Designing a minibinder against an Hpt domain-containing protein

The target was an Hpt domain-containing protein from Paracoccus sphaerophysae.

Target sequence: MIDWERVTSLRDEVGEDEFRPLVEMFLDEIEAGLMALGSANPVVTWDSLNLLKGCSLNLGLTAFFRICDTWEKLMASGKADQLEIDLLLASYATSKQLLLRDLDWMTGGQGATGVA

Starting binder sequence: HKTPGERAEAAEFVAFLRIVVDRKPARLRRALVESGDGSERAVRRTARGVRQTRELYRAVAKRVTQ

Modelled complex:
């Protein structure tokens, strides 16, 4: 689900001080894009899809990235009406949960409470 | 010691990061407007967020390209 080799490579390249703020910024950009897609008048553009793809790739969100890649092909084929926003939202919710859960222990977070 | 391929990958990453970073100040300012909170504290918090975003870009771009 999560490409942890990519995540750890990102941390090693940018450094500990910049890593968590960078992760948060990428997640914030994904969430802004998802909020726009869930609006009353959703618009999917090549630019907005490229942002979702790039942020997810850098964060190792492989399943999310593959959905975005499928959407890109659908848009290129004139089939934008076949985009399933709920699929993308569900993938993000799962991926964010996994990323933040394991990111916390990897970076020395406060994981003292029991986990179900 | 980065290889030529690693330098190209770093340049692509920095270019993408720049696109993301350039979008956040406008988003932060829009959120302030939509909140309806015109207090000096809210304005200063927004300005700090804009500065921190730009500082993050500079720090990351410098480290990744070195």
């Amino acid at each position: 689900m999560i490409d942890w080799e990519r995540v750890t490579s990102l941390r090693d390249e940018v450094g500990e001080d910049e890593f968590r703020p960078l992760v948060e910024m990428f997640l914030d950009e994904i969430e802004a894009g998802l909020m726009a897609l869930g609006s009353a008048n959703p618009v999917v553009t090549w630019d907005s899809l490229n942002l979702l793809k790039g942020c997810s790739l850098n964060l190792g969100l492989t399943a999310f990235f593959r959905i975005c890649d499928t959407w890109e092909k659908l848009m290129a084929s004139g089939k934008a009406d076949q985009l399933e926003i709920d699929l993308l939202l569900a993938s993000y919710a799962t991926s964010k949960q996994l990323l933040l859960r394991d990111l916390d222990w990897m970076t020395g977070g406060q994981g003292a409470t029991g986990v179900a | 010691h980065k290889t030529p391929g690693e330098r190209a990958e770093a340049a692509e990453f920095v270019a993408f990061l720049r696109i993301v970073v350039d979008r956040k100040p406008a988003r932060l300012r829009r959120a302030l407007v939509e909140s309806g909170d015109g207090s000096e504290r809210a304005v200063r918090r927004t300005a700090r967020g804009v500065r921190q975003t730009r500082e993050l870009y500079r720090a990351v771009a410098k480290r990744v390209t070195q």

Every structure and every effect on binding described here was computed, not measured.

The first variant was F13M + K24Q, and the change seemed to hurt predicted binding. Binder F13 had rested against target L10, F26 and N58, whereas methionine only grazed that area, perhaps because a flexible chain fills it less well than a ring. Binder Q24 kept its contact with target M25 and added a hydrogen bond to E29, but binder R27 lost its salt bridge to that glutamate. The starting design remained the reference.

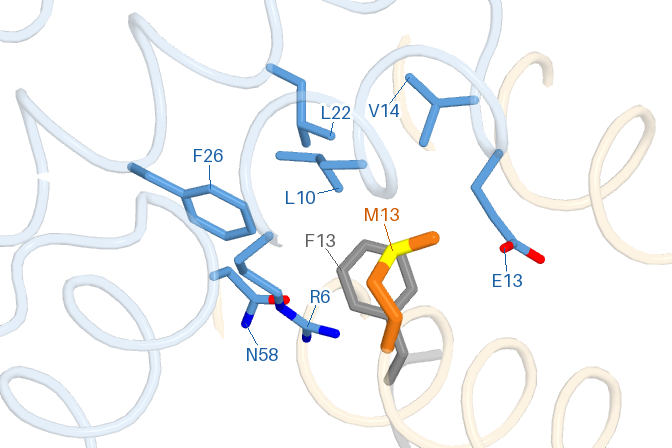
F13M near target L10, F26 and N58, with the old side chain gray, the new one orange and target residues blue. These views use one predicted model apiece and draw its polar contacts as dashes; the text goes by what most predictions agree on, which may be fewer bonds.

If I had to sum up the prediction for I19K + V20T + K24E + R63V, it'd be much worse. No reliable complex emerged, so I could only reason from the old contacts. Binder V20 had sat against target M25, F26 and E29, and R63 had hydrogen-bonded to the backbone of target E13 and V14. Valine's side chain cannot make such bonds, and the swap at 24 put a negative charge near an acidic surface.

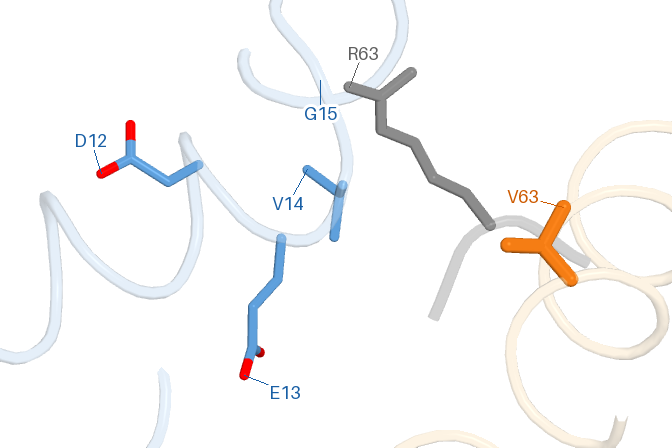
R63V overlaid on the earlier pose, beside target D12, E13, V14 and G15.

Next came A59G + V60R, which appeared to impair modeled binding severely, leaving the binder's placement uncertain. Both positions, on the binder's second helix, had touched target E18, and V60 had also met V14. Glycine tends to loosen helices, and arginine may have been too bulky here.

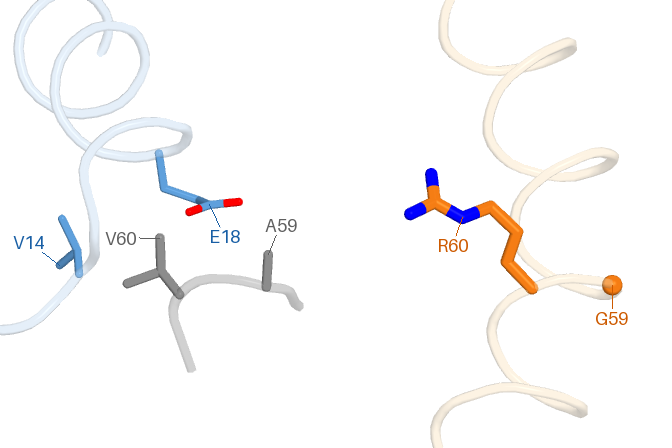
V60R and A59G superimposed on the earlier pose, near target V14 and E18.

Against the target, V21A + E55R made for a better predicted binder, and it became the reference. The contacts did not explain why. Binder A21 touched target M25 as valine had, position 55 made no lasting contact either way, and binder R27 lost its salt bridge to target D28. Alanine favors helices and arginine might suit this negatively charged target, but neither swap was tested alone.

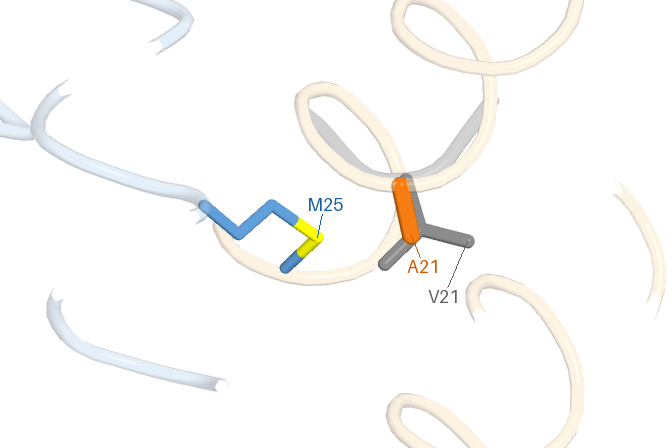
V21A next to target M25.

The A21I + R27Y change seemed to hurt a great deal in the prediction. Isoleucine at binder position 21 still met target M25. Tyrosine at 27 lay against target E29 and A32 just as arginine had, but could not form the salt bridge with E29. That suggested the charge mattered, although the larger residue at 21 may have contributed.

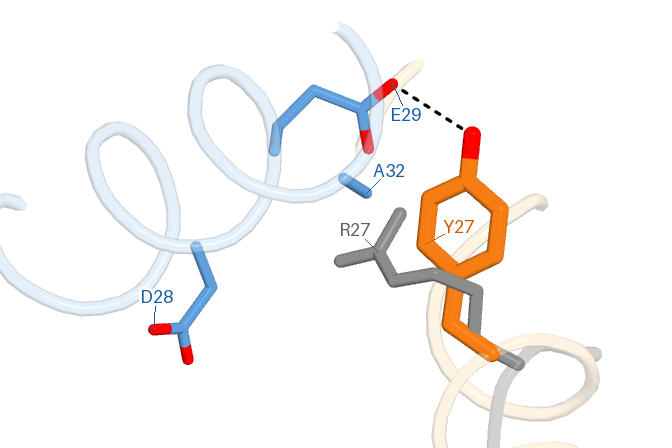
R27Y beside target D28, E29 and A32.

My verdict on A21L + R23S + K24R + L56D would be far worse as predicted, with no trustworthy pose. In the reference, binder R23 and K24 had formed salt bridges with target E29 and D28, respectively, and serine could not replace the former. Binder L56 had covered target E18, P21 and M25, so aspartate probably brought both like-charge repulsion and a loss of hydrophobic contact.

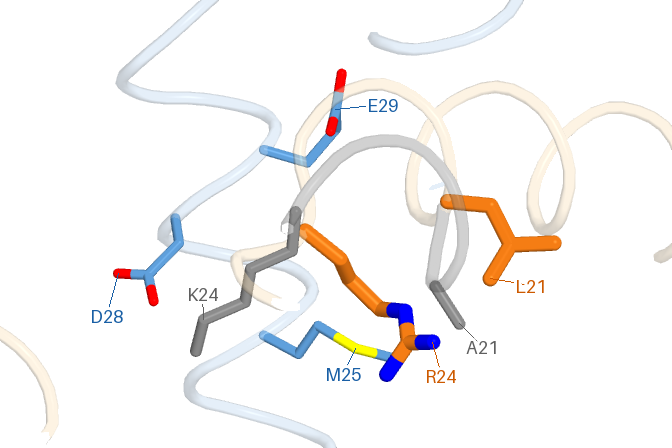
K24R and A21L placed on the earlier pose, with target M25, D28 and E29.

I then came to K2R + F16D + A59Q + V60A, which appeared to weaken predicted binding drastically and gave no dependable complex. Binder F16 had nestled among target F26, L51, G54 and C55, a nonpolar site where burying aspartate should be costly. That was my main suspect, though alanine at 60 also offered less to target V14 and E18.

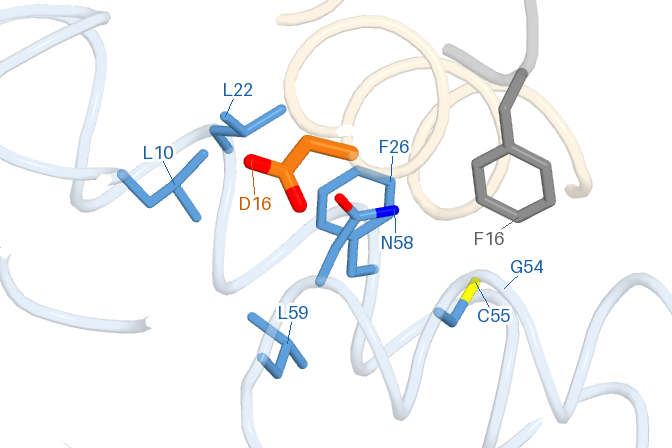
F16D overlaid on the earlier pose, near target F26, G54 and C55.

V20F + R23K + K24M + R27H made for a much poorer binder in the model, again without a settled position. Phenylalanine may have crowded binder V20's spot against target M25, F26 and E29. The other swaps altered all three basic residues facing target D28 and E29, and only the lysine would stay reliably charged.

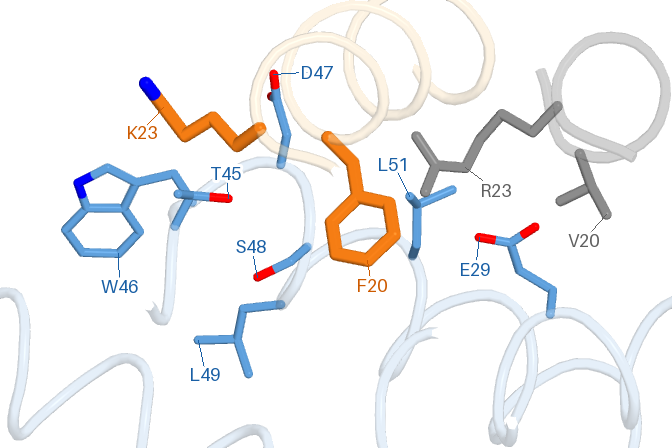
V20F and R23K superimposed on the earlier pose, with target E29 and L51 among the residues drawn.

The K24M + T53V change seemed to do considerable harm to predicted binding. Binder M24 touched target M25 and D28 but gave up lysine's salt bridge to D28, while V53 pressed more firmly on M25 than threonine had. Binder A21 lost contact with target M25, and R23 no longer lay against E29. Extra hydrophobic contact apparently did not compensate.

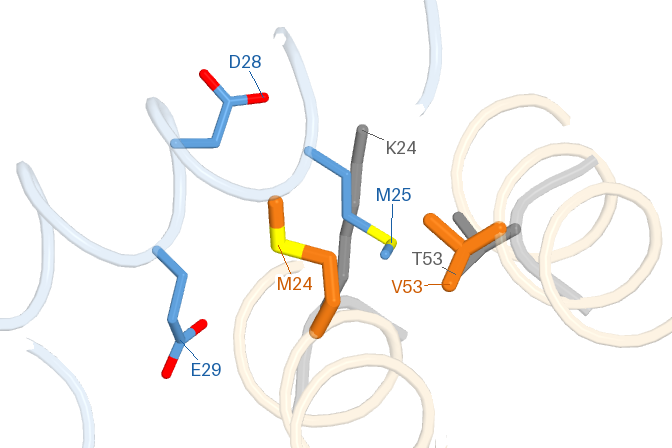
K24M and T53V around target M25, D28 and E29.

If I had to sum up F13V + R63K, the computed answer would be much worse. Of binder F13's partners, target L10, F26 and N58, valine reached only L10. Binder residue 63 left target V14 for a salt bridge with E18, and V20 lost touch with target F26. As with methionine, I suspected that replacing the ring at 13 left its site underfilled.

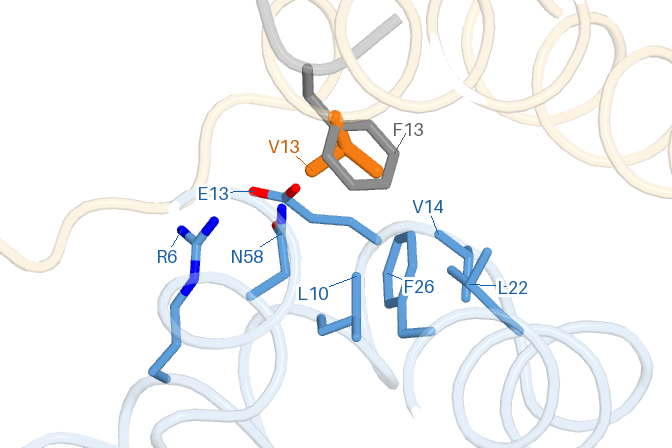
F13V facing target L10, F26 and N58.

What was modeled next was P25I + L28D + Y57F + V60I, and it appeared to enhance binding, so all four swaps entered the reference. Only binder position 60 steadily touched the target: isoleucine kept V14 and E18 and, with its extra carbon, reached L22. Elsewhere, binder F13 gained target V14, R63 hydrogen-bonded to the backbone of target D12, and R27 took over the salt bridge to target D28 from K24. The longer reach was a plausible benefit, but removing a proline from the first helix could also have helped.

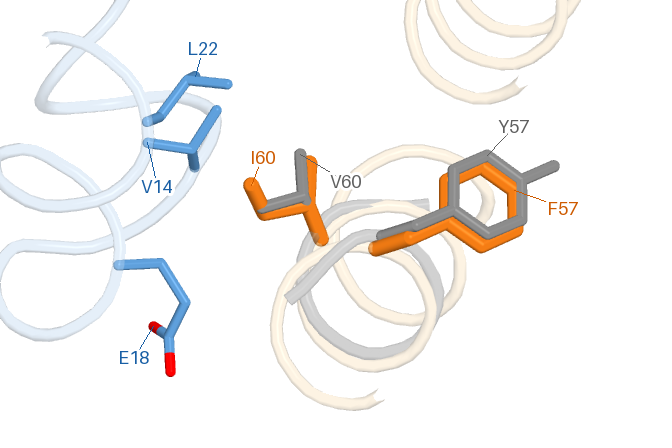
V60I and Y57F, shown with target V14, E18 and L22.

Against the target, I19L + V20M + K24Q + L56D made for a far weaker predicted binder. Binder L19 and M20 both gained contact with target L51, but Q24 only brushed M25 and D28. Binder D56 kept just P21 of leucine's three target partners, losing E18 and M25, and R27's bridge to target D28 disappeared. An acid at 56 again looked ill suited to this patch.

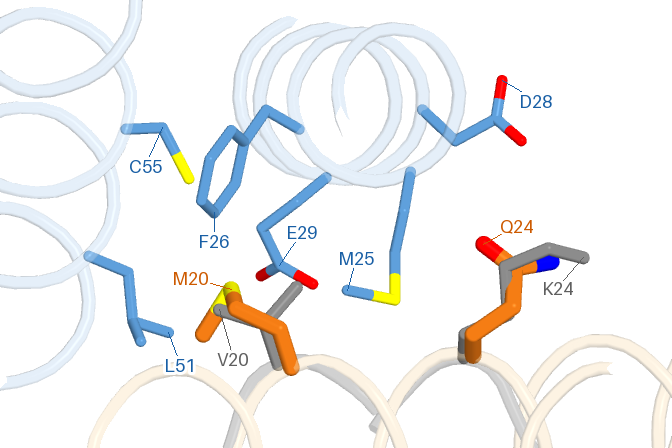
V20M and K24Q near target M25, F26, D28, E29 and L51.

The A47P + G49E + Q52E + T53A change seemed to hurt modeled binding badly, though the contacts offered little explanation. Binder E52 skimmed target P21, position 53 lost its faint touch on target M25, and the other two stayed off the interface. Proline may have disrupted the second helix, or the new glutamates may have repelled the acidic target.

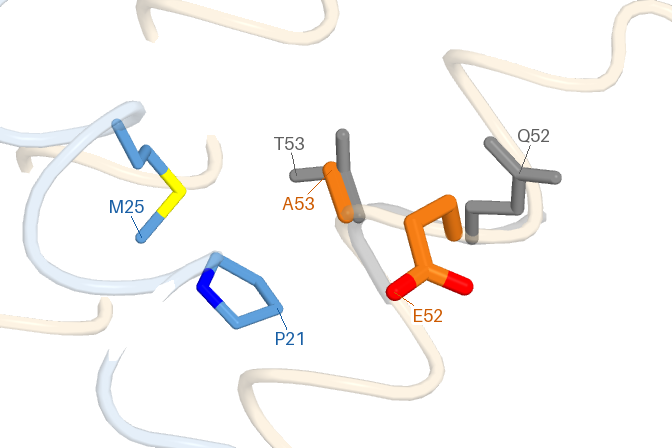
T53A and Q52E beside target P21 and M25.

For R27I + R63L, I'd sum up the prediction as far worse. Binder I27 barely reached target A32 and lost arginine's salt bridges to D28 and E29. Binder L63 still touched target V14 but could not hydrogen-bond to the backbone of D12 and E13. New salt bridges, from binder K24 to target D28 and from binder R55 to target E18, evidently fell short.

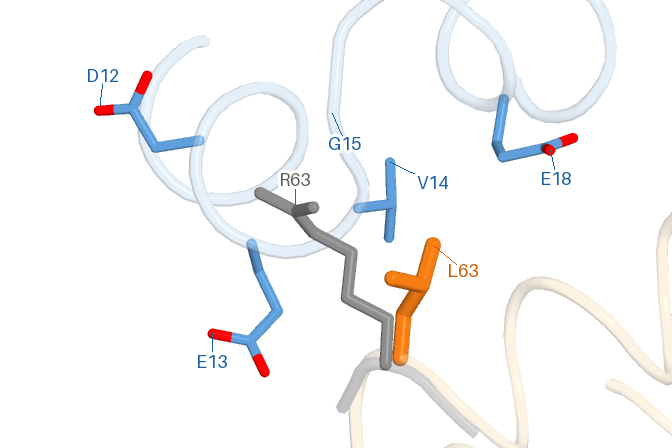
R63L alongside target D12, E13, V14, G15 and E18.

With I19F + R63L, modeled binding appeared to be impaired, though less severely. Binder F19 settled against target L51, which isoleucine had hardly touched, while L63 again lost the backbone hydrogen bonds. The shared swap pointed to a cost at 63, and the milder decline hinted that keeping R27 mattered, although F19 could have softened the loss.

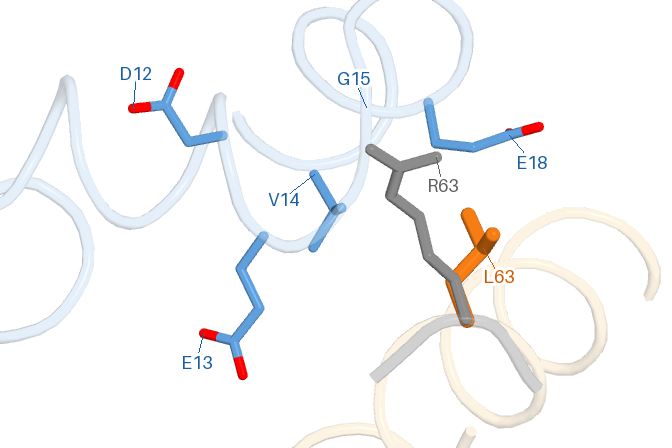
R63L in this variant, near target D12, E13, V14 and G15.

F16Y + R23M + R27H + L56F made for a much worse predicted binder, with no credible placement. Tyrosine added a hydroxyl where binder F16 had met target F26, L51, G54 and C55, and both arginines pairing with target E29 were gone. A ring at binder position 56 may also have crowded target P21 and M25.

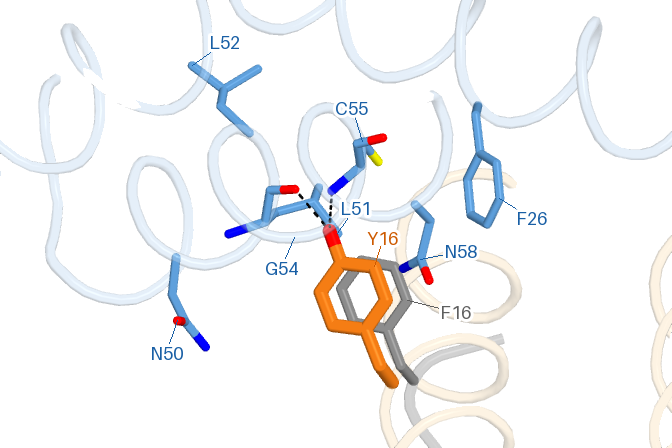
F16Y laid over the earlier pose, among target F26, L51, G54 and C55.

The A59Q + I60L change seemed to do essentially nothing to predicted binding, and the reference stayed. Binder Q59 touched target E18 as alanine had, and L60 kept isoleucine's partners, target V14, E18 and L22. Binder R63 traded its hydrogen bond to target D12 for a salt bridge with E18. This corner apparently tolerated modest changes of shape.

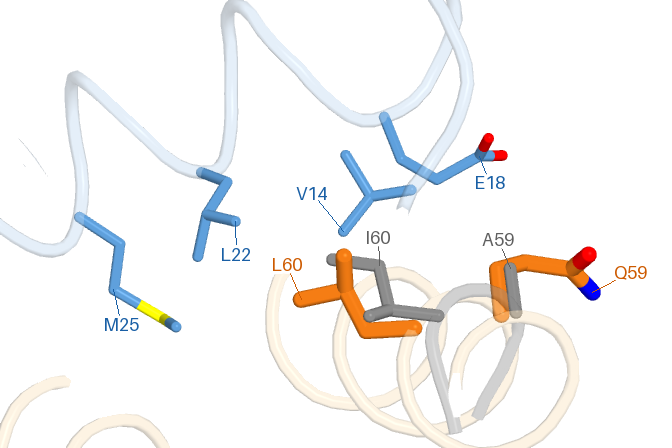
I60L and A59Q near target V14, E18, L22 and M25.

If I had to sum up A21I + R27T, it'd be far worse in the prediction. Binder I21 still touched target M25, but T27, short and uncharged, lost steady contact with target D28, E29 and A32. The missing salt bridges were a likely cause, though I21 was never isolated.

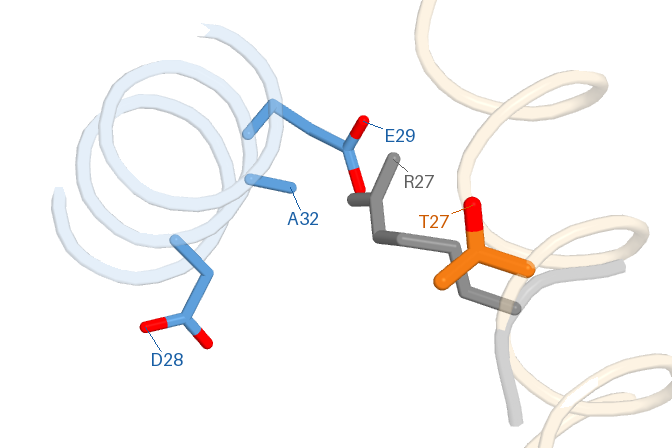
R27T opposite target D28, E29 and A32.

The best design overall carried V21A + E55R and P25I + L28D + Y57F + V60I. It was predicted to bind far better than the start, with a confidently modeled interface.

Final binder sequence: HKTPGERAEAAEFVAFLRIVADRKIARDRRALVESGDGSERAVRRTARGVRQTRRLFRAIAKRVTQ

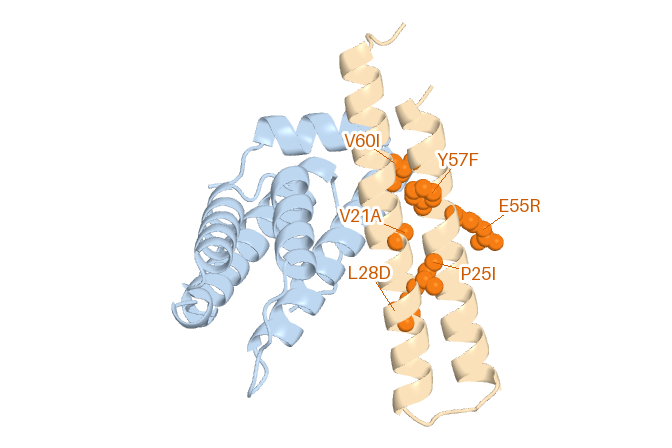
The final complex, with the target pale blue, the binder pale orange and side chains that differ from the start as orange spheres.

So what did this target want? Since swaps always came in groups, my answer was an inference. The predictions favored a hydrophobic face on the binder's first helix: F13 against target L10, V14 and N58, F16 against target F26, L51, G54 and C55, and L17, V20 and a small A21 around target M25. Beside it, they favored binder R23, K24 and R27 facing the target's acidic D28 and E29.

On the second helix, they favored leucine at 56 over target P21 and M25, isoleucine or leucine at 60 reaching target V14 and L22, and arginine at 63 bonding to the backbone around target E13. They argued against giving up the rings at binder positions 13 and 16, replacing those interface arginines, putting acids at 24 or 56, and adding hydrophobic contact at the expense of the charged pairs.